# Seeking a Better Fit: Swaps in a Minibinder for a TNase-like Domain

The starting design was a 64-residue minibinder, two helices joined by a loop, lying against a mostly helical face of a TNase-like domain-containing protein.

Target: MFRFNAQLVRVVDGDTIDADIELGFSVFMRDRIRLMGIDTPESRTRNLQEKSWGLAAKHRLIELLAETNGEFTLVTEDMEKGKFGRVLGTIEINGKDANQTLIEENLAIPYEGGNKDESRTKFGVMELWNTDYENPQEHEDDHEHGDENPEAHIDWHEH

Starting design: QASEKLIELLAEVTKELEKVIRKLAKKAKKGGGLDPEKFKKLEEYISKLIAESDEEIERLRERQ

The two are predicted to dock like this:
């Protein structure tokens, strides 16, 4: 586990932020952080119901960070960025886990990767966050999934 | 200034919340939106967030 002081630059979504991460010796790295182990509703979707809850999660994360004027501790197992410059980690604010706070406040669910619809169904939020009768969820917004999509480049066609 | 940045972020998301809830209310009147009970709960929650956001913005301004 590595721990870094960081300063908020912006909140992209309830589970994604940009921050300046202090590496030591007054050296900072600006990077995008994906909140590890959680999934939040999308705030940049055509589905108005999901967007409402996604904006609520985004709003709550901004509010938590406002308590410390955007200062937090990044807790991560690996500063090695993925192929798209995102770091997986936990946001700690005054010793409290913001990732867990969002779960406890019903603005996020536990998520370890894989199919989001299956995870959302498992935790009973599929109907709460999204309904099928208006605009079925389509990914048109910035997603961590899109940043890590290598399979379009492999010859798996025989599968 | 860090506080001014947080004020801008809060104000921006608050405007988006106001916009989306108005759009949902229009759809609910036409009978094509959320289940009415789920919409009422969502509307109440978002209205509370907006009110709390206004208070938080004021607190941040007093810190400056």

The binder's first helix ran along the target from Asn69, past Ile62 and Leu55, to Leu48. Its second helix came back across the target's Trp53, Ala56, His59 and Ala66. All structures and binding effects here come from computation and are not experimental results. Each variant was built from, and compared with, the best design so far, called the incumbent.

## L9A/L42F/E52D/L60A

The binder's Leu9 touched target Leu8, Arg10 and Ile62, Leu42 met target Ser52 and Trp53, Glu52 sat near target Glu63, and Leu60 rested on target Ala66. The modelled interface deteriorated sharply.

Ala9 reached only Ile62, Asp52 and Ala60 had no lasting partners, and Phe42 kept the leucine's contacts. Trimming two leucines probably cost hydrophobic packing, though no swap was isolated.

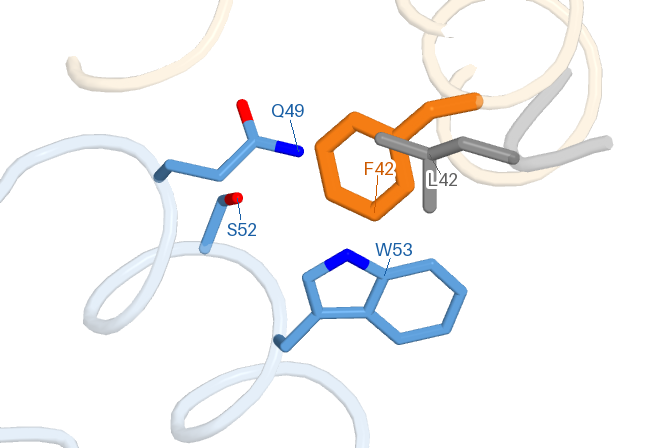
L42F by target Ser52 and Trp53, with the old side chain gray, the new one orange and target residues blue. Here and below, any dashes link polar atoms that lie close in one sampled model; a bond that most other predictions lack is treated as absent in the text.

## S3I

Ser3, near the start of the first helix, made a hydrogen bond to target Asn69. With isoleucine there, predicted affinity rose, and this variant became the incumbent.

Ile3 leaned against Asn69, and binder Glu16 gained a salt bridge to target Lys58. Either may have helped, and the serine's hydrogen bond appeared dispensable.

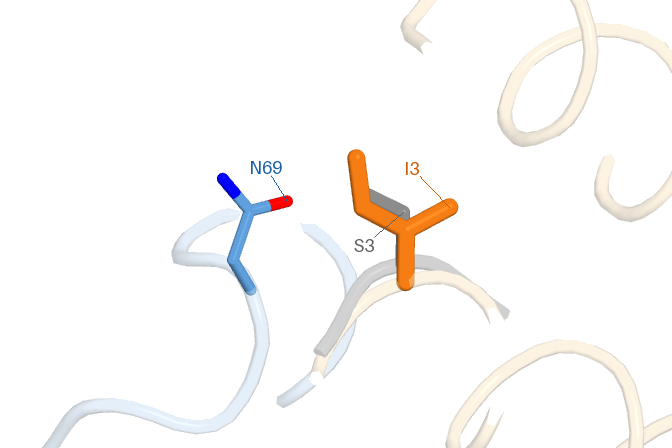
S3I beside target Asn69.

## L10F/I46L/E52R/S53A

Binder Leu10 touched target Ile62, while on the second helix Ile46 met target Ser52, Glu52 faced the like charge of target Glu63, and Ser53 contacted target His59. The variant was predicted to bind more tightly, and all four swaps were carried forward.

In a shifted pose, Phe10 spread across target Ile62, Glu63 and Ala66. Arg52 lay against His59 and formed a salt bridge with Glu63, despite nearing target Arg60. Leu46 kept the Ser52 contact and Ala53 only grazed His59. Broader packing and a repulsion turned into attraction are plausible causes, but their contributions could not be separated.

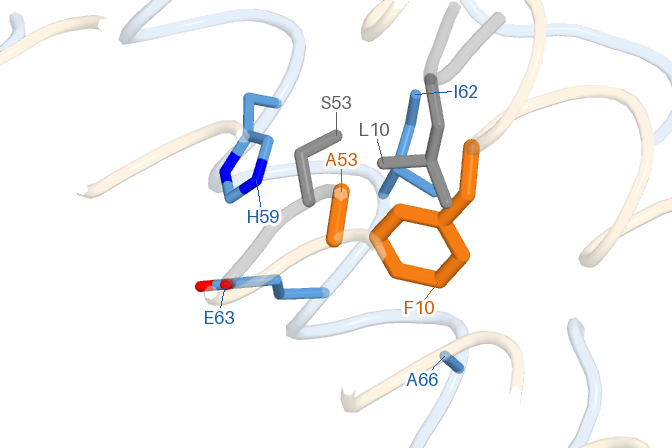
L10F and S53A with target His59, Ile62, Glu63 and Ala66.

## L6M/A25I/K38Q/L42P

Binder Leu6 contacted target Ala66 and Asn69, Ala25 had no regular partner, Lys38 brushed target Thr131, and Leu42 sat on target Ser52 and Trp53. Predicted affinity fell steeply.

Met6 reached additional target residues and Gln38 found Trp53, but Pro42 lost the leucine's contacts, and binder Tyr45 left Trp53. Proline cannot donate a backbone hydrogen bond, so a disturbed second helix is a likely explanation.

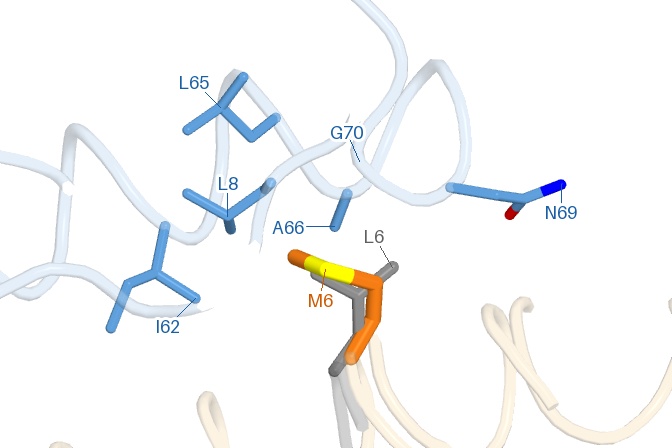
L6M among target Leu8, Leu65, Ala66, Asn69 and Gly70.

## A2P/F10L/L42P/E56R

Binder Ala2 grazed target Gln7 and Asn69, Phe10 covered target Ile62, Glu63 and Ala66, Leu42 met target Ser52 and Trp53, and Glu56 lay near Glu63. The modelled interaction got much weaker.

Pro2 held no contact, Leu10 touched target His59 and Ile62, Pro42 kept only Trp53, and Arg56 made glancing contacts. The helical proline at 42 was again a suspect, along with the loss of the aromatic ring.

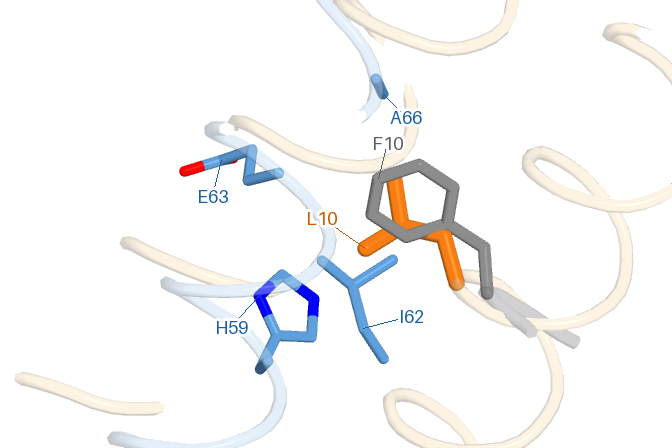
F10L against target His59, Ile62, Glu63 and Ala66.

## V20A/L42I/Y45L/R52E

Binder Val20 touched target Lys51, Leu42 and Tyr45 shared target Trp53, and Arg52 paired with target Glu63. This variant was predicted to bind far worse.

It could not be placed reliably, leaving its contacts unknown. Restoring a negative charge near Glu63 while shrinking two packing residues may have been too costly.

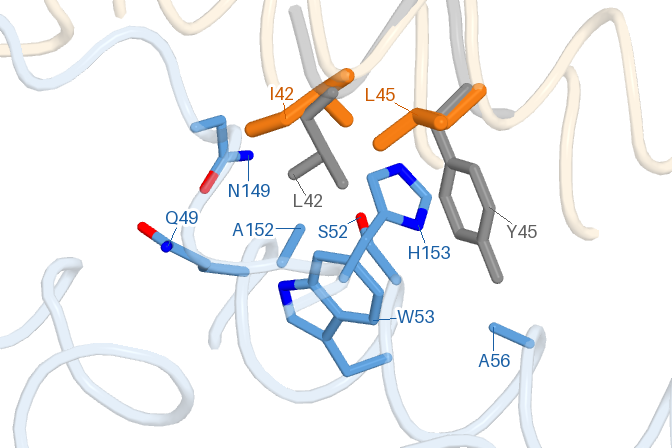
Y45L and L42I laid onto the incumbent's pose, near target Ser52, Trp53 and Ala56.

## K38T

Lys38, early in the binder's second helix, only skimmed target Thr131. Threonine left predicted affinity about the same, and the incumbent stayed.

The pose shifted and Thr38 had no persistent contact, suggesting that the lysine contributed little.

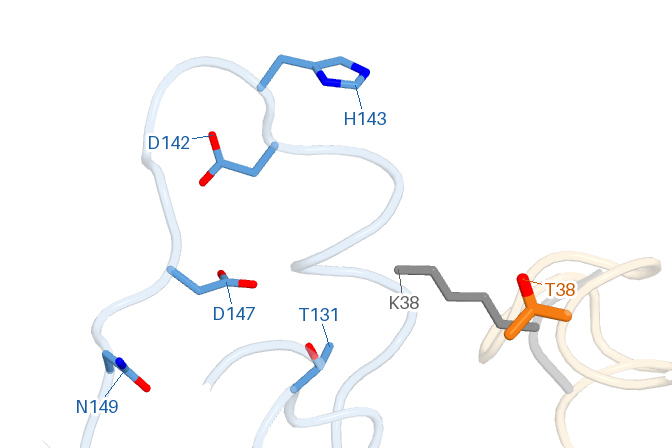
K38T near target Thr131, Asp142 and Asp147.

## V13A

Val13, midway along the first helix, nestled against target His59 and Ile62. The alanine variant was predicted to bind more weakly.

Ala13 hardly reached either residue. As the binder shifted, its Leu49 and Arg52 lost His59, although its Leu17 picked that residue up. Valine's bulk seemed to help seat both helices around the histidine.

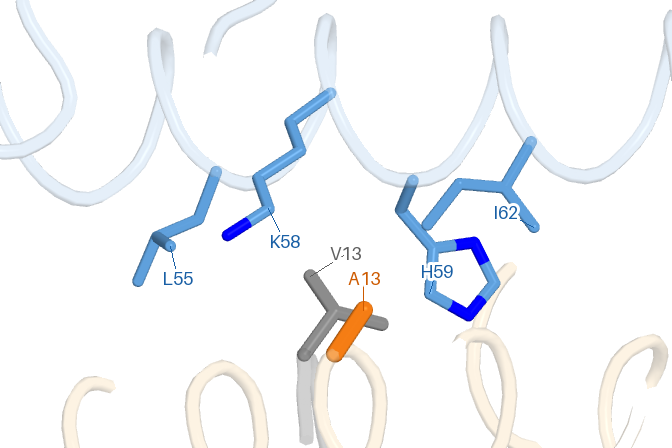
V13A facing target His59 and Ile62.

## V20Y/K27W/L34Y/L49T

Binder Val20 met target Lys51, Lys27 brushed target Leu48, and the loop's Leu34 grazed target Thr131 and Asp132. Binder Leu49 lay on target Ala56 and His59, with a backbone hydrogen bond to the latter. The modelled interface deteriorated badly.

Tyr20 spanned target Leu48, Lys51 and Leu55, and Trp27 reached target Pro136, but Thr49 lost Ala56 and the hydrogen bond. Extra contacts at the edge perhaps could not offset poorer central packing.

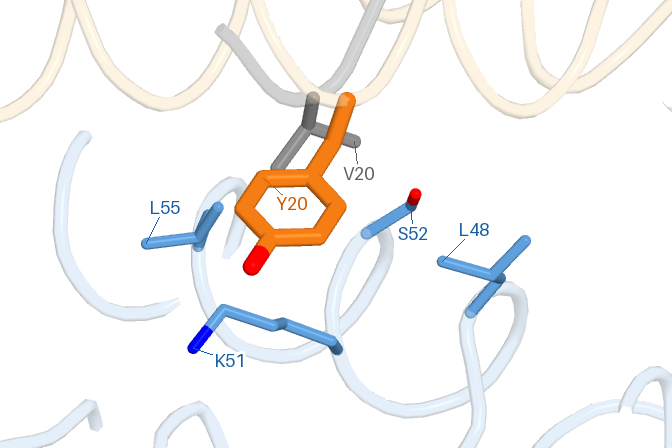
V20Y with target Leu48, Lys51 and Leu55.

## D35L

Asp35, in the binder's loop, had no stable contact with the target. The modelled interaction was essentially unchanged, and the swap was not kept.

Leu35 found no partner either, so its hydrophobic side chain presumably had nothing to bury against.

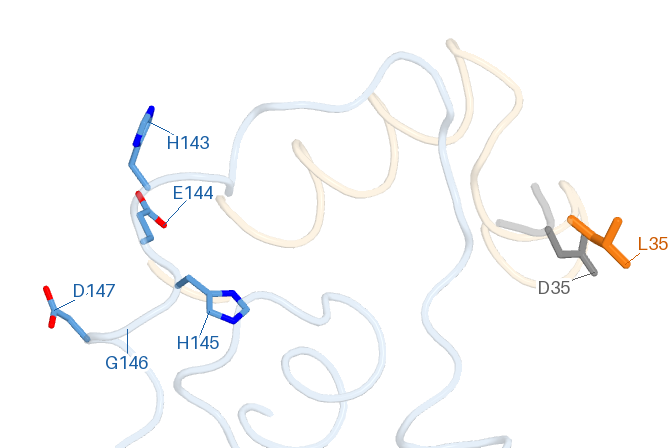
D35L with the target stretch from His143 to Asp147.

## L17D

Leu17, on the first helix, rested against target Leu55. Aspartate made predicted affinity fall drastically.

No dependable pose emerged. Burying a carboxylate against leucine strips away its water without supplying a polar partner, which probably explains the loss.

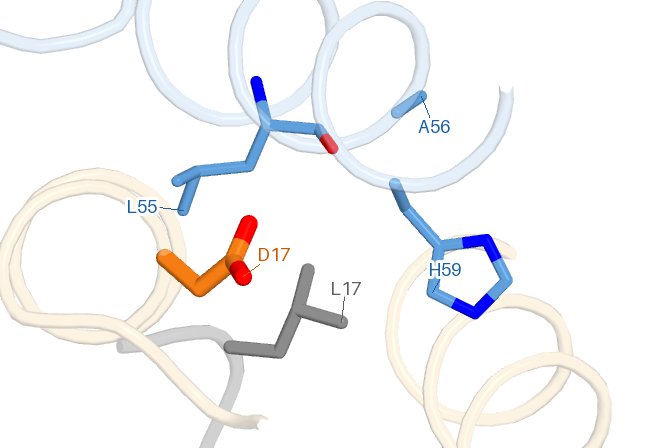
L17D superimposed on the incumbent's pose, by target Leu55, Ala56 and His59.

## K38E

This swap reversed the charge of binder Lys38, which lightly touched target Thr131. The variant was predicted to bind much more weakly.

Its placement was uncertain. Since threonine had been tolerated, the added negative charge was a likelier cause than the missing lysine, possibly through repulsion from target Asp142, Asp147 and Glu148.

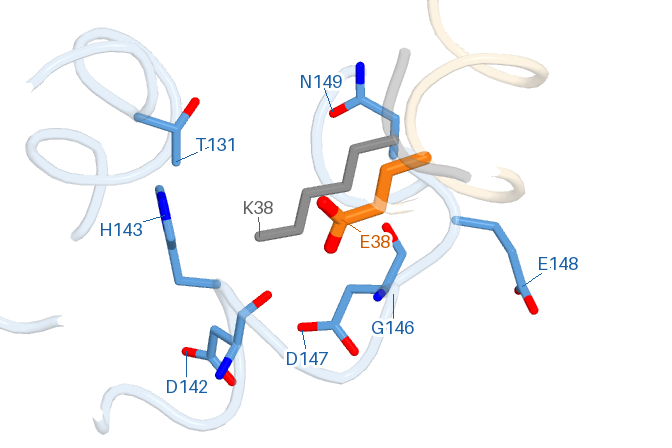
K38E overlaid on the incumbent's pose, with target Thr131, Asp142, Asp147 and Glu148.

## L17W/L24Y/K27N/G33T

Binder Leu17 contacted target Leu55, Leu24 and, faintly, Lys27 touched target Leu48, and the loop's Gly33 had no steady partner. Predicted binding hardly changed, so the incumbent remained.

Trp17 covered target Ser52, Leu55 and Ala56 and hydrogen-bonded to target His59, while Tyr24 bonded to target Asp132. However, binder Val13, Leu42 and Tyr45 lost target Ile62, Ser52 and Trp53, respectively. Gains and losses may have cancelled.

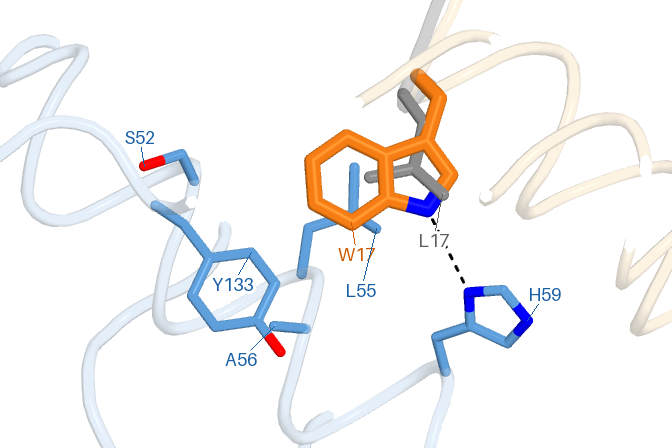
L17W among target Ser52, Leu55, Ala56 and His59.

## F10I/E16W/L34N/E37H

Binder Phe10 covered target Ile62, Glu63 and Ala66, and Glu16 touched target Leu55 while pairing with target Lys58. Binder Leu34 and Glu37 had little or no contact. A large fall in predicted affinity followed.

Without a trustworthy pose the cause stayed unclear, though removing both the phenyl ring and the salt bridge could account for it.

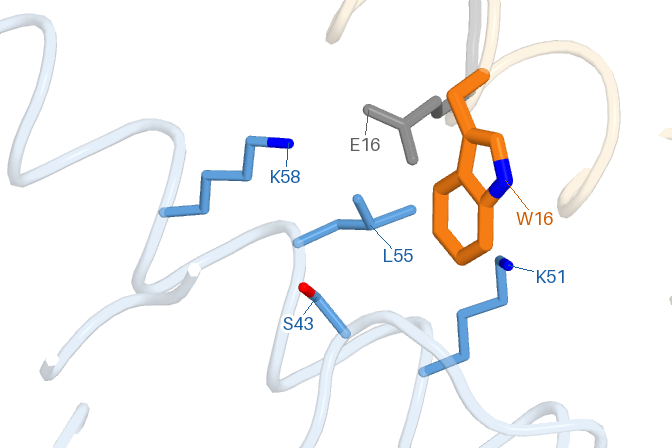
E16W placed on the incumbent's pose, near target Lys51, Leu55 and Lys58.

## L9F/L24I/K27L/L34Y

Binder Leu9 sat among target Leu8, Arg10 and Ile62, Leu24 met target Leu48, and Lys27 and Leu34 made only marginal contacts. The modelled interaction became far weaker.

The binder had no convincing placement. Phenylalanine may have been too bulky where the target's strand meets its helix, but the other swaps could also have mattered.

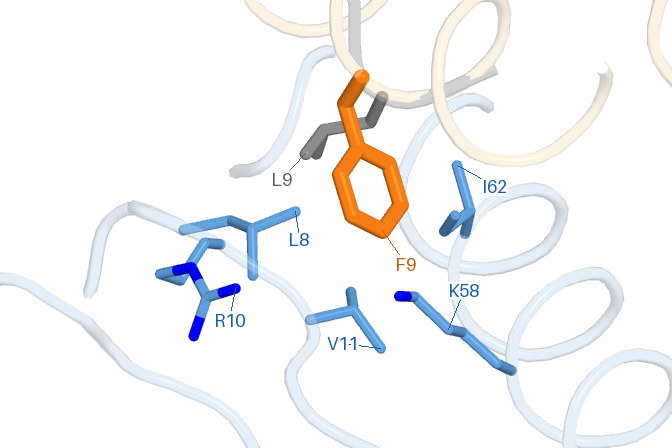
L9F laid onto the incumbent's pose, beside target Leu8, Arg10 and Ile62.

## E56R

Glu56, on the second helix, lay close to the similarly charged target Glu63. With arginine, the design was predicted to bind about as well, and the swap was not adopted.

Arg56 merely brushed target Glu63, Ala66 and Glu67, and binder Arg63 lost its hydrogen bond to the Ala66 backbone. That loss may have offset any relief from repulsion.

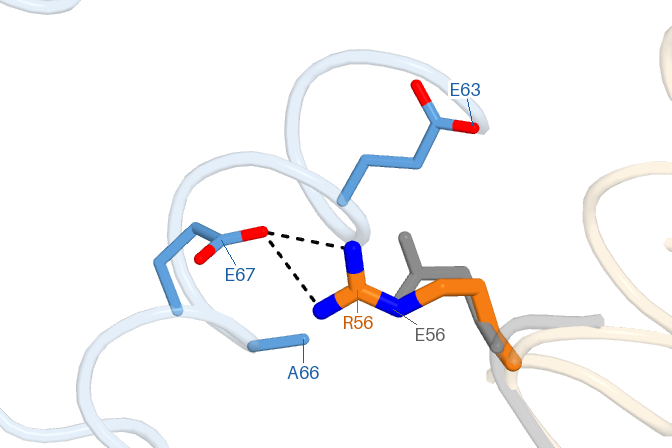
E56R near target Glu63, Ala66 and Glu67.

## A2L/E16Y/K23M/D35L

Binder Ala2 skimmed target Gln7 and Asn69, Glu16 engaged target Leu55 and Lys58, Lys23 leaned on target Leu48, and Asp35 had no regular partner. Predicted affinity fell sharply.

No reliable pose was found. Because D35L alone had been neutral, suspicion fell on the others, particularly the removal of Glu16's salt bridge.

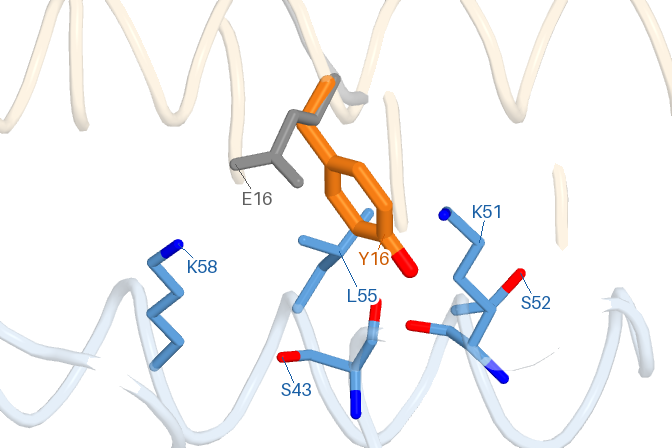
E16Y overlaid on the incumbent's pose, by target Lys51, Leu55 and Lys58.

## The final design: S3I/L10F/I46L/E52R/S53A

The best design carried these five swaps. It was predicted to bind better than the start, with a confidently modelled interface.

Final sequence: QAIEKLIELFAEVTKELEKVIRKLAKKAKKGGGLDPEKFKKLEEYLSKLIARADEEIERLRERQ

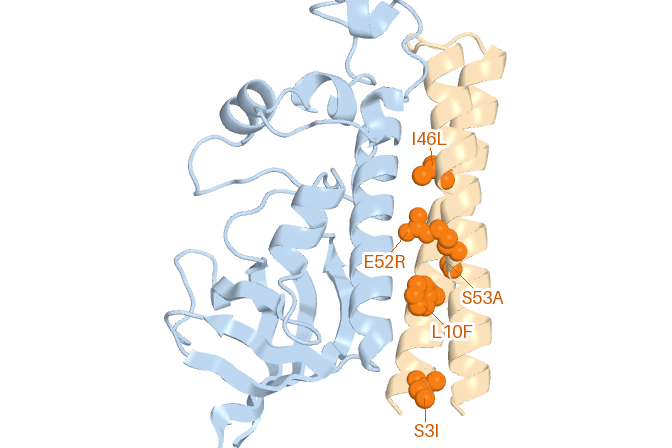
The final complex, with the target pale blue, the binder pale orange and side chains changed from the start as orange spheres.

## What this target wants from a binder

The predictions favored a hydrophobic stripe along the binder's first helix: Leu6, Leu9, Phe10, Val13 and Leu17, facing the target from Ala66 to Leu55. Single swaps supported valine over alanine at 13, a nonpolar side chain over aspartate at 17, and isoleucine over serine at 3. On the second helix, Leu42, Tyr45, Leu46 and Leu49 supplied sizeable side chains to cover target Ser52, Trp53, Ala56 and His59.

Alongside that core, the favored design paired opposite charges: binder Glu16 with target Lys58, and binder Arg52 with target Glu63. Evidence for these pairs, the ring at 10 and the second helix's packing came only from combined swaps.

The predictions argued against acidic residues at binder positions 17 and 38 and against shrinking central side chains. Less directly, they disfavored proline at 42, aromatics at 16 and replacing Leu9. Adding hydrophobic bulk in and around the loop brought no predicted gain in the variants tried.